Substitutions in a minibinder designed against Novosphingobium NusG

The target was NusG, a transcription termination/antitermination protein from Novosphingobium. The site addressed by the 65-residue binder was a hydrophobic surface bordered by arginines.

Target sequence: MSVSCNTGSSRRDFGAWYVAVTQPRRESMAIENLRRQNFPTFFPRVPQGAARSRSVALAPLFPGYVFVSFCRETHRWQSINGTVGVRTLLGRESRGPARVPRATMDALFSRCPQGVWDSAVGTLQRGDPVKVVSGPLAGASARFDEFLPRERVRILLQCLGGEVEASCSVASIEEML

Starting binder sequence: EEEEEEELEKLMEKLFKEFEENPDELMEFFLEELKKRGYIESKEDRYVFMTLFKIYYTIKLLDRR

Folding the sequences together gives this model.
Amino acid sequence: MSVSCNTGSSRRDFGAWYVAVTQPRRESMAIENLRRQNFPTFFPRVPQGAARSRSVALAPLFPGYVFVSFCRETHRWQSINGTVGVRTLLGRESRGPARVPRATMDALFSRCPQGVWDSAVGTLQRGDPVKVVSGPLAGASARFDEFLPRERVRILLQCLGGEVEASCSVASIEEML
Amino acid sequence: EEEEEEELEKLMEKLFKEFEENPDELMEFFLEELKKRGYIESKEDRYVFMTLFKIYYTIKLLDRR
Repeated sequence: MSVSCNTGSSRRDFGAWYVAVTQPRRESMAIENLRRQNFPTFFPRVPQGAARSRSVALAPLFPGYVFVSFCRETHRWQSINGTVGVRTLLGRESRGPARVPRATMDALFSRCPQGVWDSAVGTLQRGDPVKVVSGPLAGASARFDEFLPRERVRILLQCLGGEVEASCSVASIEEML
Repeated sequence: EEEEEEELEKLMEKLFKEFEENPDELMEFFLEELKKRGYIESKEDRYVFMTLFKIYYTIKLLDRR
């Protein structure tokens, strides 16, 4: 039994996260070509030699793996296997592409707010209080809902009539702890 | 699929918490347990779960520093 993405209104994001296995050293090419097809991608990196120099080069956290987001029921995800730079979607022939557990993706996004691993950042969980610190919604109180593609988040703004969904950059929020 | 995902996450957490051995031994236990539960029937199944475990394990190692 497959889990389908909700095709209703704007209450859900478009999809879950999957892994595109790239050809060797073709991650950038794969990312570019996937994005041309309107697939959100995530390619986390980590500082090399992080202890001393802040100008140290960045390395892929998972060489050869690019995270890609889509809804299995509504997006043309089969084209990913034919994308230049992509070897294949991680998956099983009888079950299609393998979904990365949501908690795993949430942990990655929380640790990599700018796409780079930052060990000083805590892990956000659904329902955690946050404050919007920049952008058009600056100053608003909200609750964290989930991470979205391209380093964005869905938040639930606190209004007199209840909660309203909004999205913003991960960099635009701070935990209120 | 959500039930499978939750079971997978719980298993990974349990193994990581209970075993402080090297990652190869943890991987072996993880894959053997999934095989017992019927999740691994092919080489493709095995590769999928190995990859998902490596992602999870890398996050946990970096969280420790």

Initially, binder helix 3 lay across target L61, F62, Y65, F67, L90, V100, L108 and W117, while acidic binder residues paired with target R72, R92, R95, R99 and R111. All structures and binding changes were computational predictions, and none was checked by experiment. Substitutions refer to the binder, and each mutant was built on the running best, beginning with the starting design.

1. Under E5R+Y39N, the interface was predicted to become much weaker. Binder E5 had formed a salt bridge with target R99, packed against P101 and hydrogen-bonded to the R102 backbone, while binder Y39 had grazed target R92. The mutant could not be placed reliably. Repulsion between arginines may have contributed, although neither substitution was tested alone.

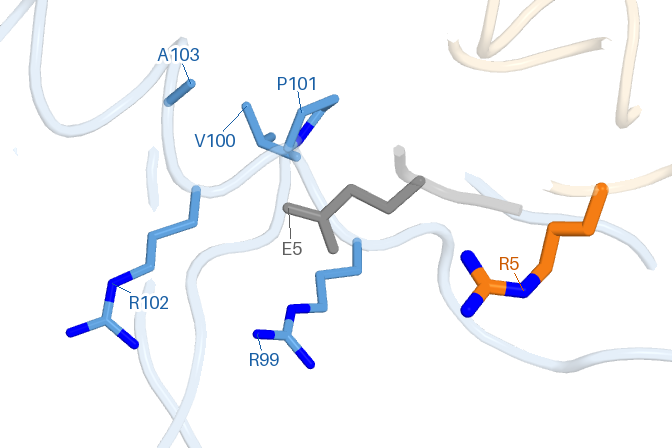
E5R overlaid on the earlier pose, with the old side chain gray, the new one orange and target R99 to A103 blue. Throughout, dashed lines are the polar contacts of just the one model drawn; the text follows the consensus of the predictions, so the two can differ.

2. The E5W+D63Y mutant was a large predicted regression from the running best. It removed two salt bridges, from binder E5 to target R99 and from binder D63 to target R111, which neutral aromatic rings cannot reproduce. No dependable binding arrangement emerged.

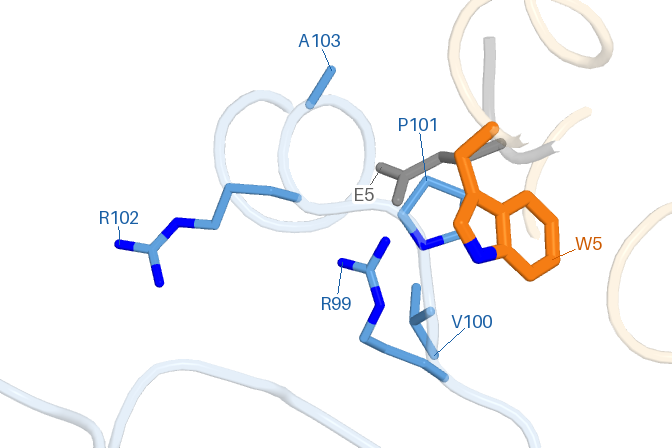
E5W beside target R99, P101 and R102.

3. Benchmarked against the running best, E5D+I55V ranked lower for predicted binding. Binder D5 retained its contacts with target R99 and P101 but lost the R102 backbone hydrogen bond. Binder V55 still met target F62 and F67, perhaps less snugly with one carbon fewer. A new backbone hydrogen bond between binder E1 and target R99 did not compensate.

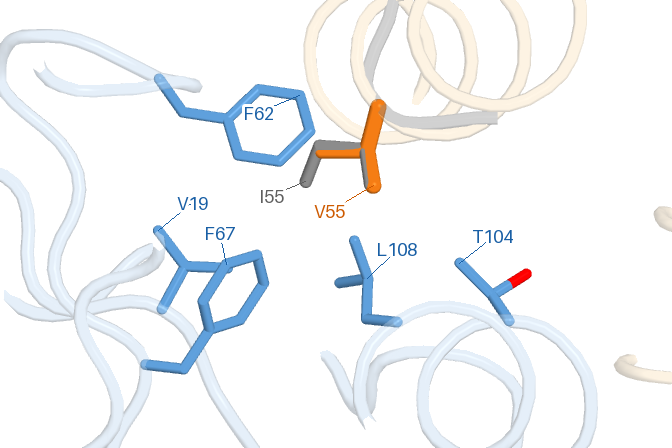
I55V with target V19, F62, F67 and L108.

4. After E5F+D63K, the modelled binder held the target far more loosely than the running best did. Its position became uncertain. The acidic partners of target R99 and R111 were again absent, and the lysine may also have been repelled by R111.

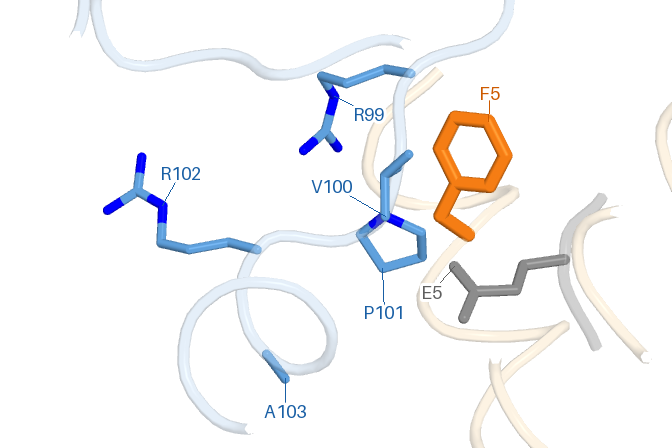
E5F near target R99, P101 and R102.

5. The predicted effect of E4K+Y39I was to reduce binding sharply relative to the running best. Binder E4 had paired with target R92 and R95, and binder Y39 had lightly touched R92. No convincing complex was obtained, plausibly in part because lysine brought positive charge toward these arginines.

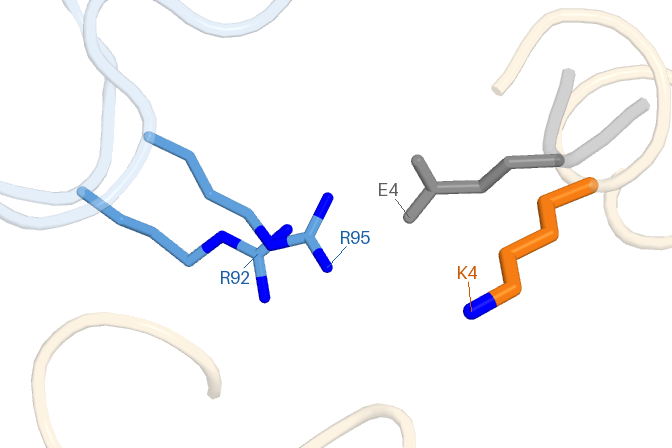
E4K with target R92 and R95.

6. Under I59V+L62Q, the computed interface became much weaker. Binder I59 had rested against target L108 and W117, and binder L62 against the same tryptophan. Shortening one side chain and making the other polar probably eroded this hydrophobic patch, and the mutant had no reliable placement.

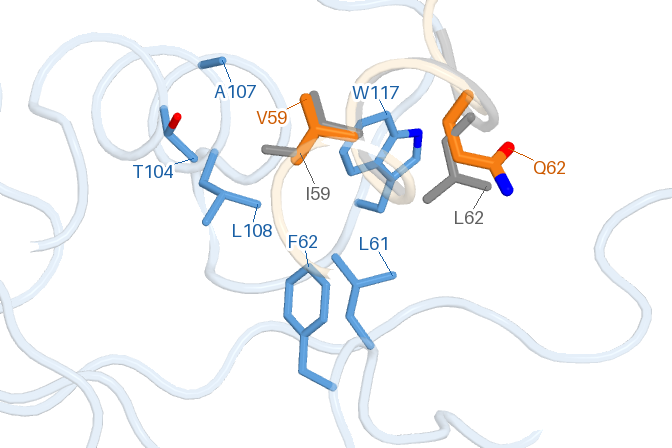
I59V+L62Q superimposed on the earlier pose, with target L61, F62, L108 and W117.

7. The E5V+V48F mutant represented a large computed step back from the running best. Binder V48 had nestled among target L90, G91, R92 and A98, where phenylalanine may have been too bulky. The salt bridge to target R99 was also forfeited, and the binding geometry was unresolved.

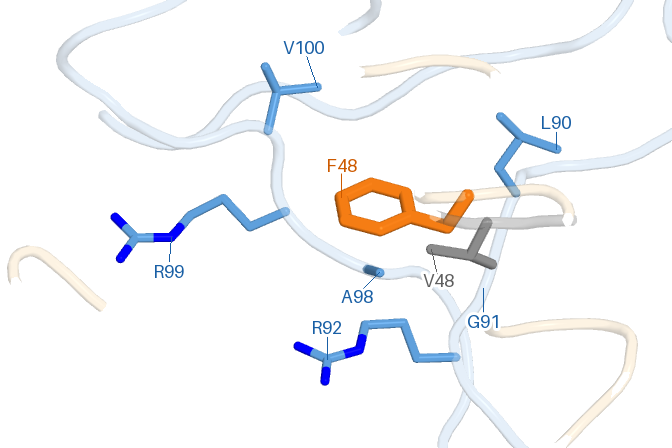
V48F among target L90, G91, R92 and A98.

8. Compared with the running best, V48K+L62F ranked far lower for predicted binding. A long, charged side chain replaced the valine beside target L90 and G91, and a rigid ring replaced the leucine on target W117. Burying lysine would be costly, but no trustworthy structure was available to support that explanation.

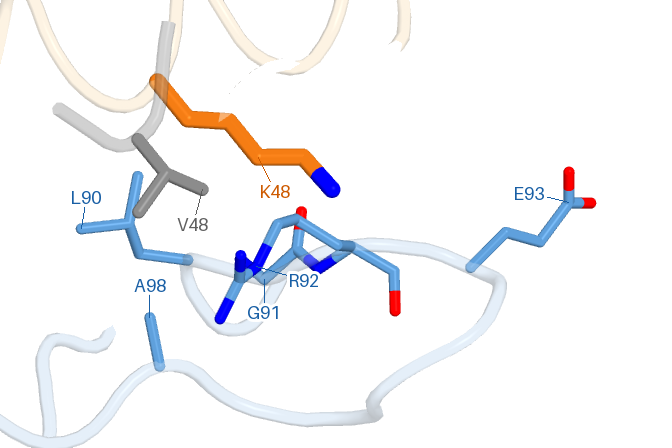
V48K overlaid on the earlier pose, with target L90 to E93 and A98.

9. After E5S+D63E, the binder was predicted to hold the target more tightly, and this mutant became the running best. Binder S5 only brushed target V100, P101 and R102, so the R99 salt bridge was dispensable here. Binder E63 kept the bridge to target R111 and added packing against W117, presumably through its extra methylene. Binder F49 gained contact with target R92, while binder D45 lost its bridge to that arginine, and binder V48 and L52 lost packing on target A98 and P101, respectively. Neither substitution could be credited alone.

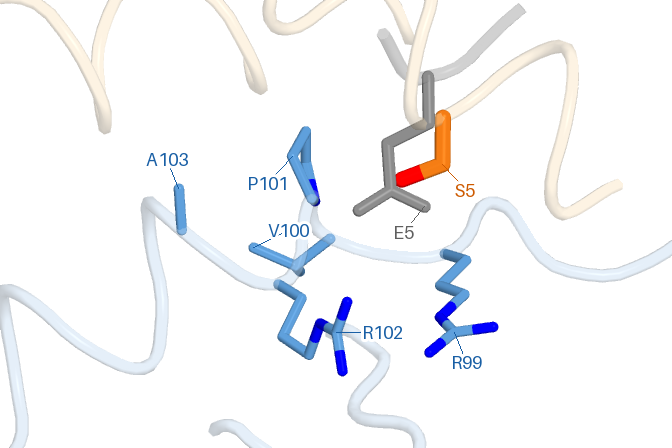
E5S alongside target R99 to A103.

10. Relative to the new running best, Y56T+L62V greatly reduced predicted binding. Binder T56 hydrogen-bonded to target T104, which the tyrosine had only grazed, and binder V62 still contacted target W117. Despite added packing elsewhere, binder I59 lost target W117 and binder E63 lost its bridge to target R111, suggesting that the end of helix 3 was less well seated.

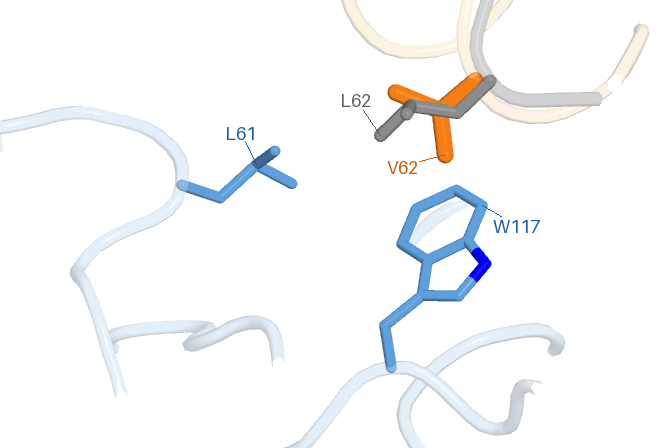
L62V with target L61 and W117.

11. Under E9A+T51V, the predicted interface became stronger, and both substitutions were carried forward with E5S+D63E. Binder A9 stayed against target P101 but gave up packing and a backbone hydrogen bond with A103. Binder V51, like the threonine, contacted target Y65 and L90, and binder Y39 gained a backbone hydrogen bond with target R92. Exchanging a hydroxyl for a methyl at position 51 may have suited the nonpolar surface, although this effect was not isolated.

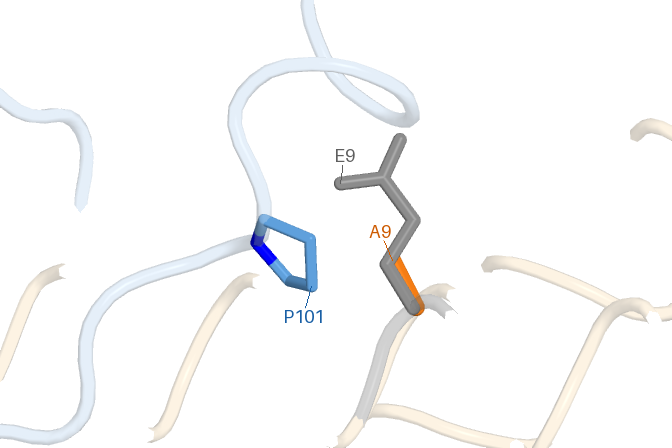
E9A beside target P101, with the old binder overlaid on the new pose.

12. The E41D+E63H mutant was a marked predicted regression from the running best. Binder E41 had occupied a loop without persistent target contact, whereas binder E63 had engaged target R111 and W117. Loss of that salt bridge therefore seemed the likelier reason that the mutant could not be positioned confidently.

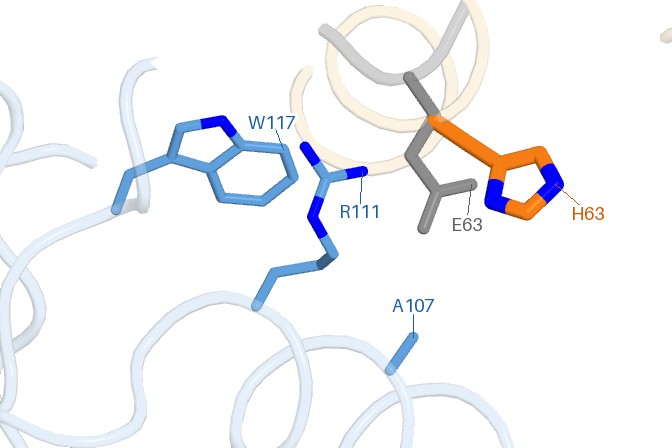
E63H superimposed on the earlier pose, with target A107, R111 and W117.

13. Benchmarked against the running best, E21D+Y56W ranked far lower for computed binding. Binder loop position 21 still had no lasting target contact, and binder W56 lacked even the tyrosine's light touch on target T104. The binder shifted: its E4 and Y39 lost their polar links to target R92, its D45 exchanged packing for a salt bridge there, and its V48 regained target A98. The larger ring may have prompted this rearrangement.

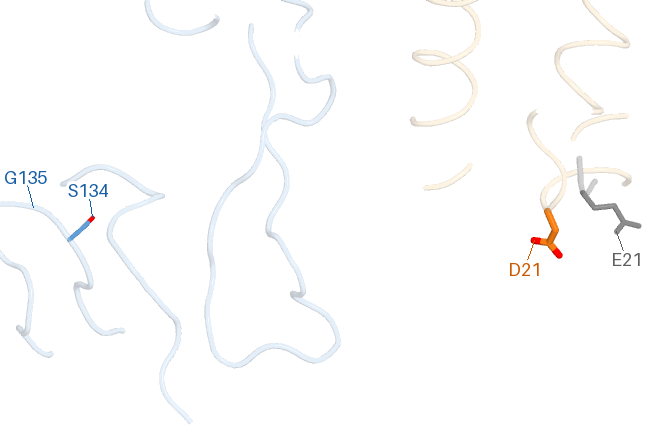
E21D with target S134 and G135.

14. After T58Y+L61A, the binder was expected to grip the target much more loosely than the running best did. Binder Y58 lay against target L61 and F62, as threonine had, and the binder's own position 61 made no stable contact before or after. Binder E63 even gained packing on target R111. The contacts did not explain the decline.

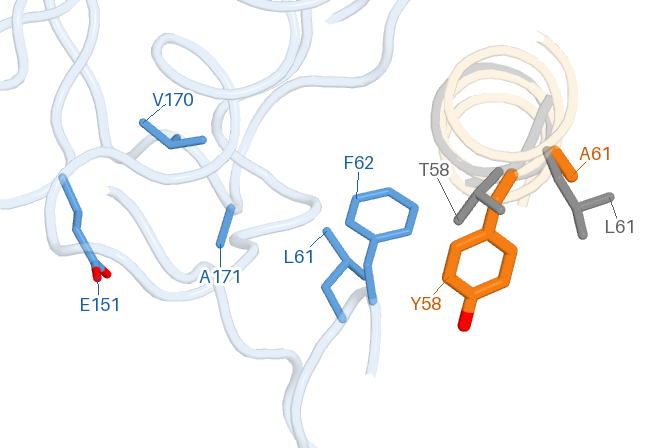
Binder T58Y+L61A with target L61, F62, E151, V170 and A171.

15. The computed effect of E4W+R65H was to reduce binding relative to the running best. Binder W4 surrendered the salt bridge to target R92 and merely skimmed R99, while the binder's last residue remained unengaged. Binder Y39 and F49 also lost interactions with target R92, and binder Y47 lost a hydrogen bond to target Y65. Binder E44 gained contacts with target R92 and the E93 backbone, but approached E93's like charge.

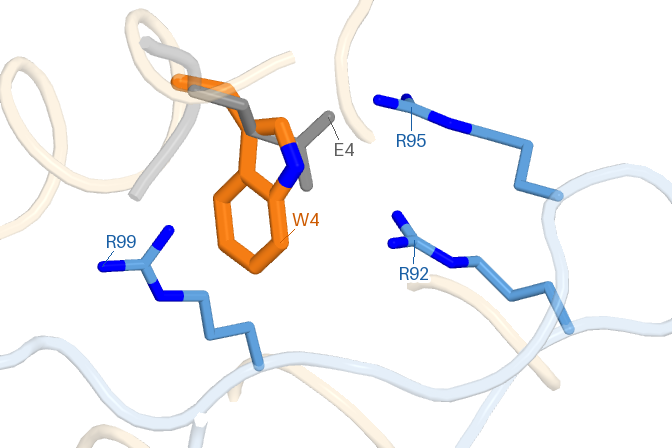
E4W near target R92, R95 and R99.

16. Under E21W+E63I, the modelled interface became far weaker. Binder E21 had made no sustained target contact, but isoleucine at binder position 63 could not replace the charge pairing with target R111. No credible complex emerged, consistent with a preference for an acid there.

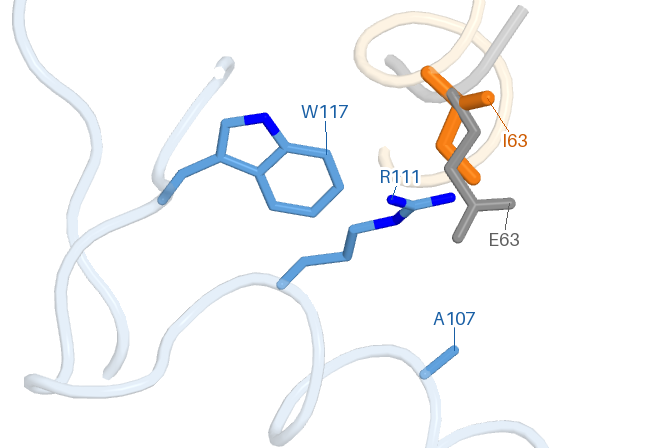
E63I with target A107, R111 and W117.

17. The I55S+I59L mutant fell far behind the running best in predicted binding. Binder I55 had covered target F62 and F67, and binder I59 had met target L108 and W117. Small, polar serine probably left the phenylalanines poorly covered, and leucine's different branching may have added to the mismatch. The mutant's placement was uncertain.

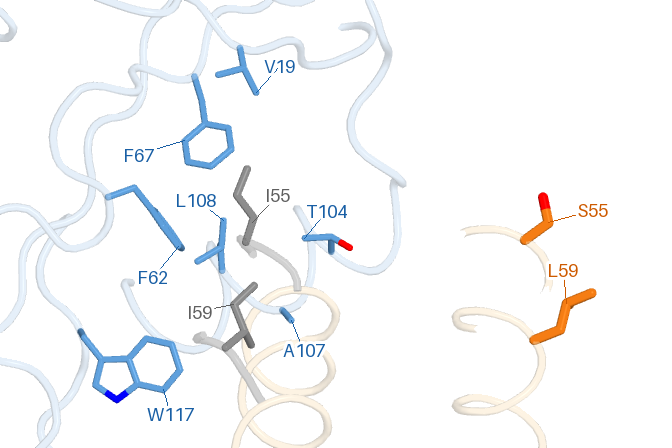
I55S+I59L overlaid on the earlier pose, with target F62, F67, L108 and W117.

18. Set against the running best, A9L+Y56S ranked much lower for predicted binding. Binder L9 still contacted target P101, and binder S56 still grazed target T104, so the local contacts explained little. Elsewhere, binder Y39 lost its hydrogen bond with target R92 and binder I59 lost target W117. Binder D45 gained a bridge to target R92, and binder E44 hydrogen-bonded to the backbone of target E93, close to its negative charge.

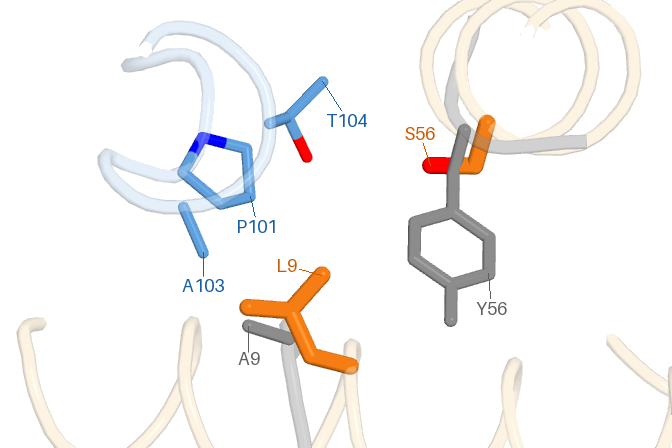
A9L+Y56S with target P101, A103 and T104.

The best design overall was mutant 11, which carried E5S+E9A+T51V+D63E. It had a confidently modelled interface and was predicted to bind far better than the starting design.

Final binder sequence: EEEESEELAKLMEKLFKEFEENPDELMEFFLEELKKRGYIESKEDRYVFMVLFKIYYTIKLLERR

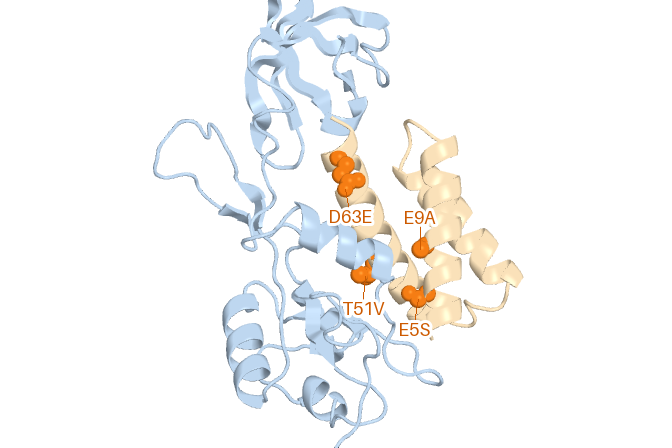
The final complex, with the target pale blue, the binder pale orange and side chains that differ from the start as orange spheres.

The predictions favored a largely nonpolar face on binder helix 3. Binder Y47, V48 and V51 gathered around target L90, binder L52 met target V100, binder I55 and T58 covered target F62 and its neighbors, and binder I59 and L62 met target W117. Acids flanked this face, with binder E4 paired to target R92 and binder E63 to target R111. Small residues at binder positions 5 and 9 were favored despite making fewer contacts, and Y56 appeared worth keeping despite its slight contact, since every mutant replacing it fared much worse.

Because substitutions came in pairs, these positional preferences remained inferences. The predictions disfavored mutants that removed the acid at binder position 4 or 63, placed bulk or charge at 48, enlarged 58, or put shorter or polar side chains at 55, 59 or 62.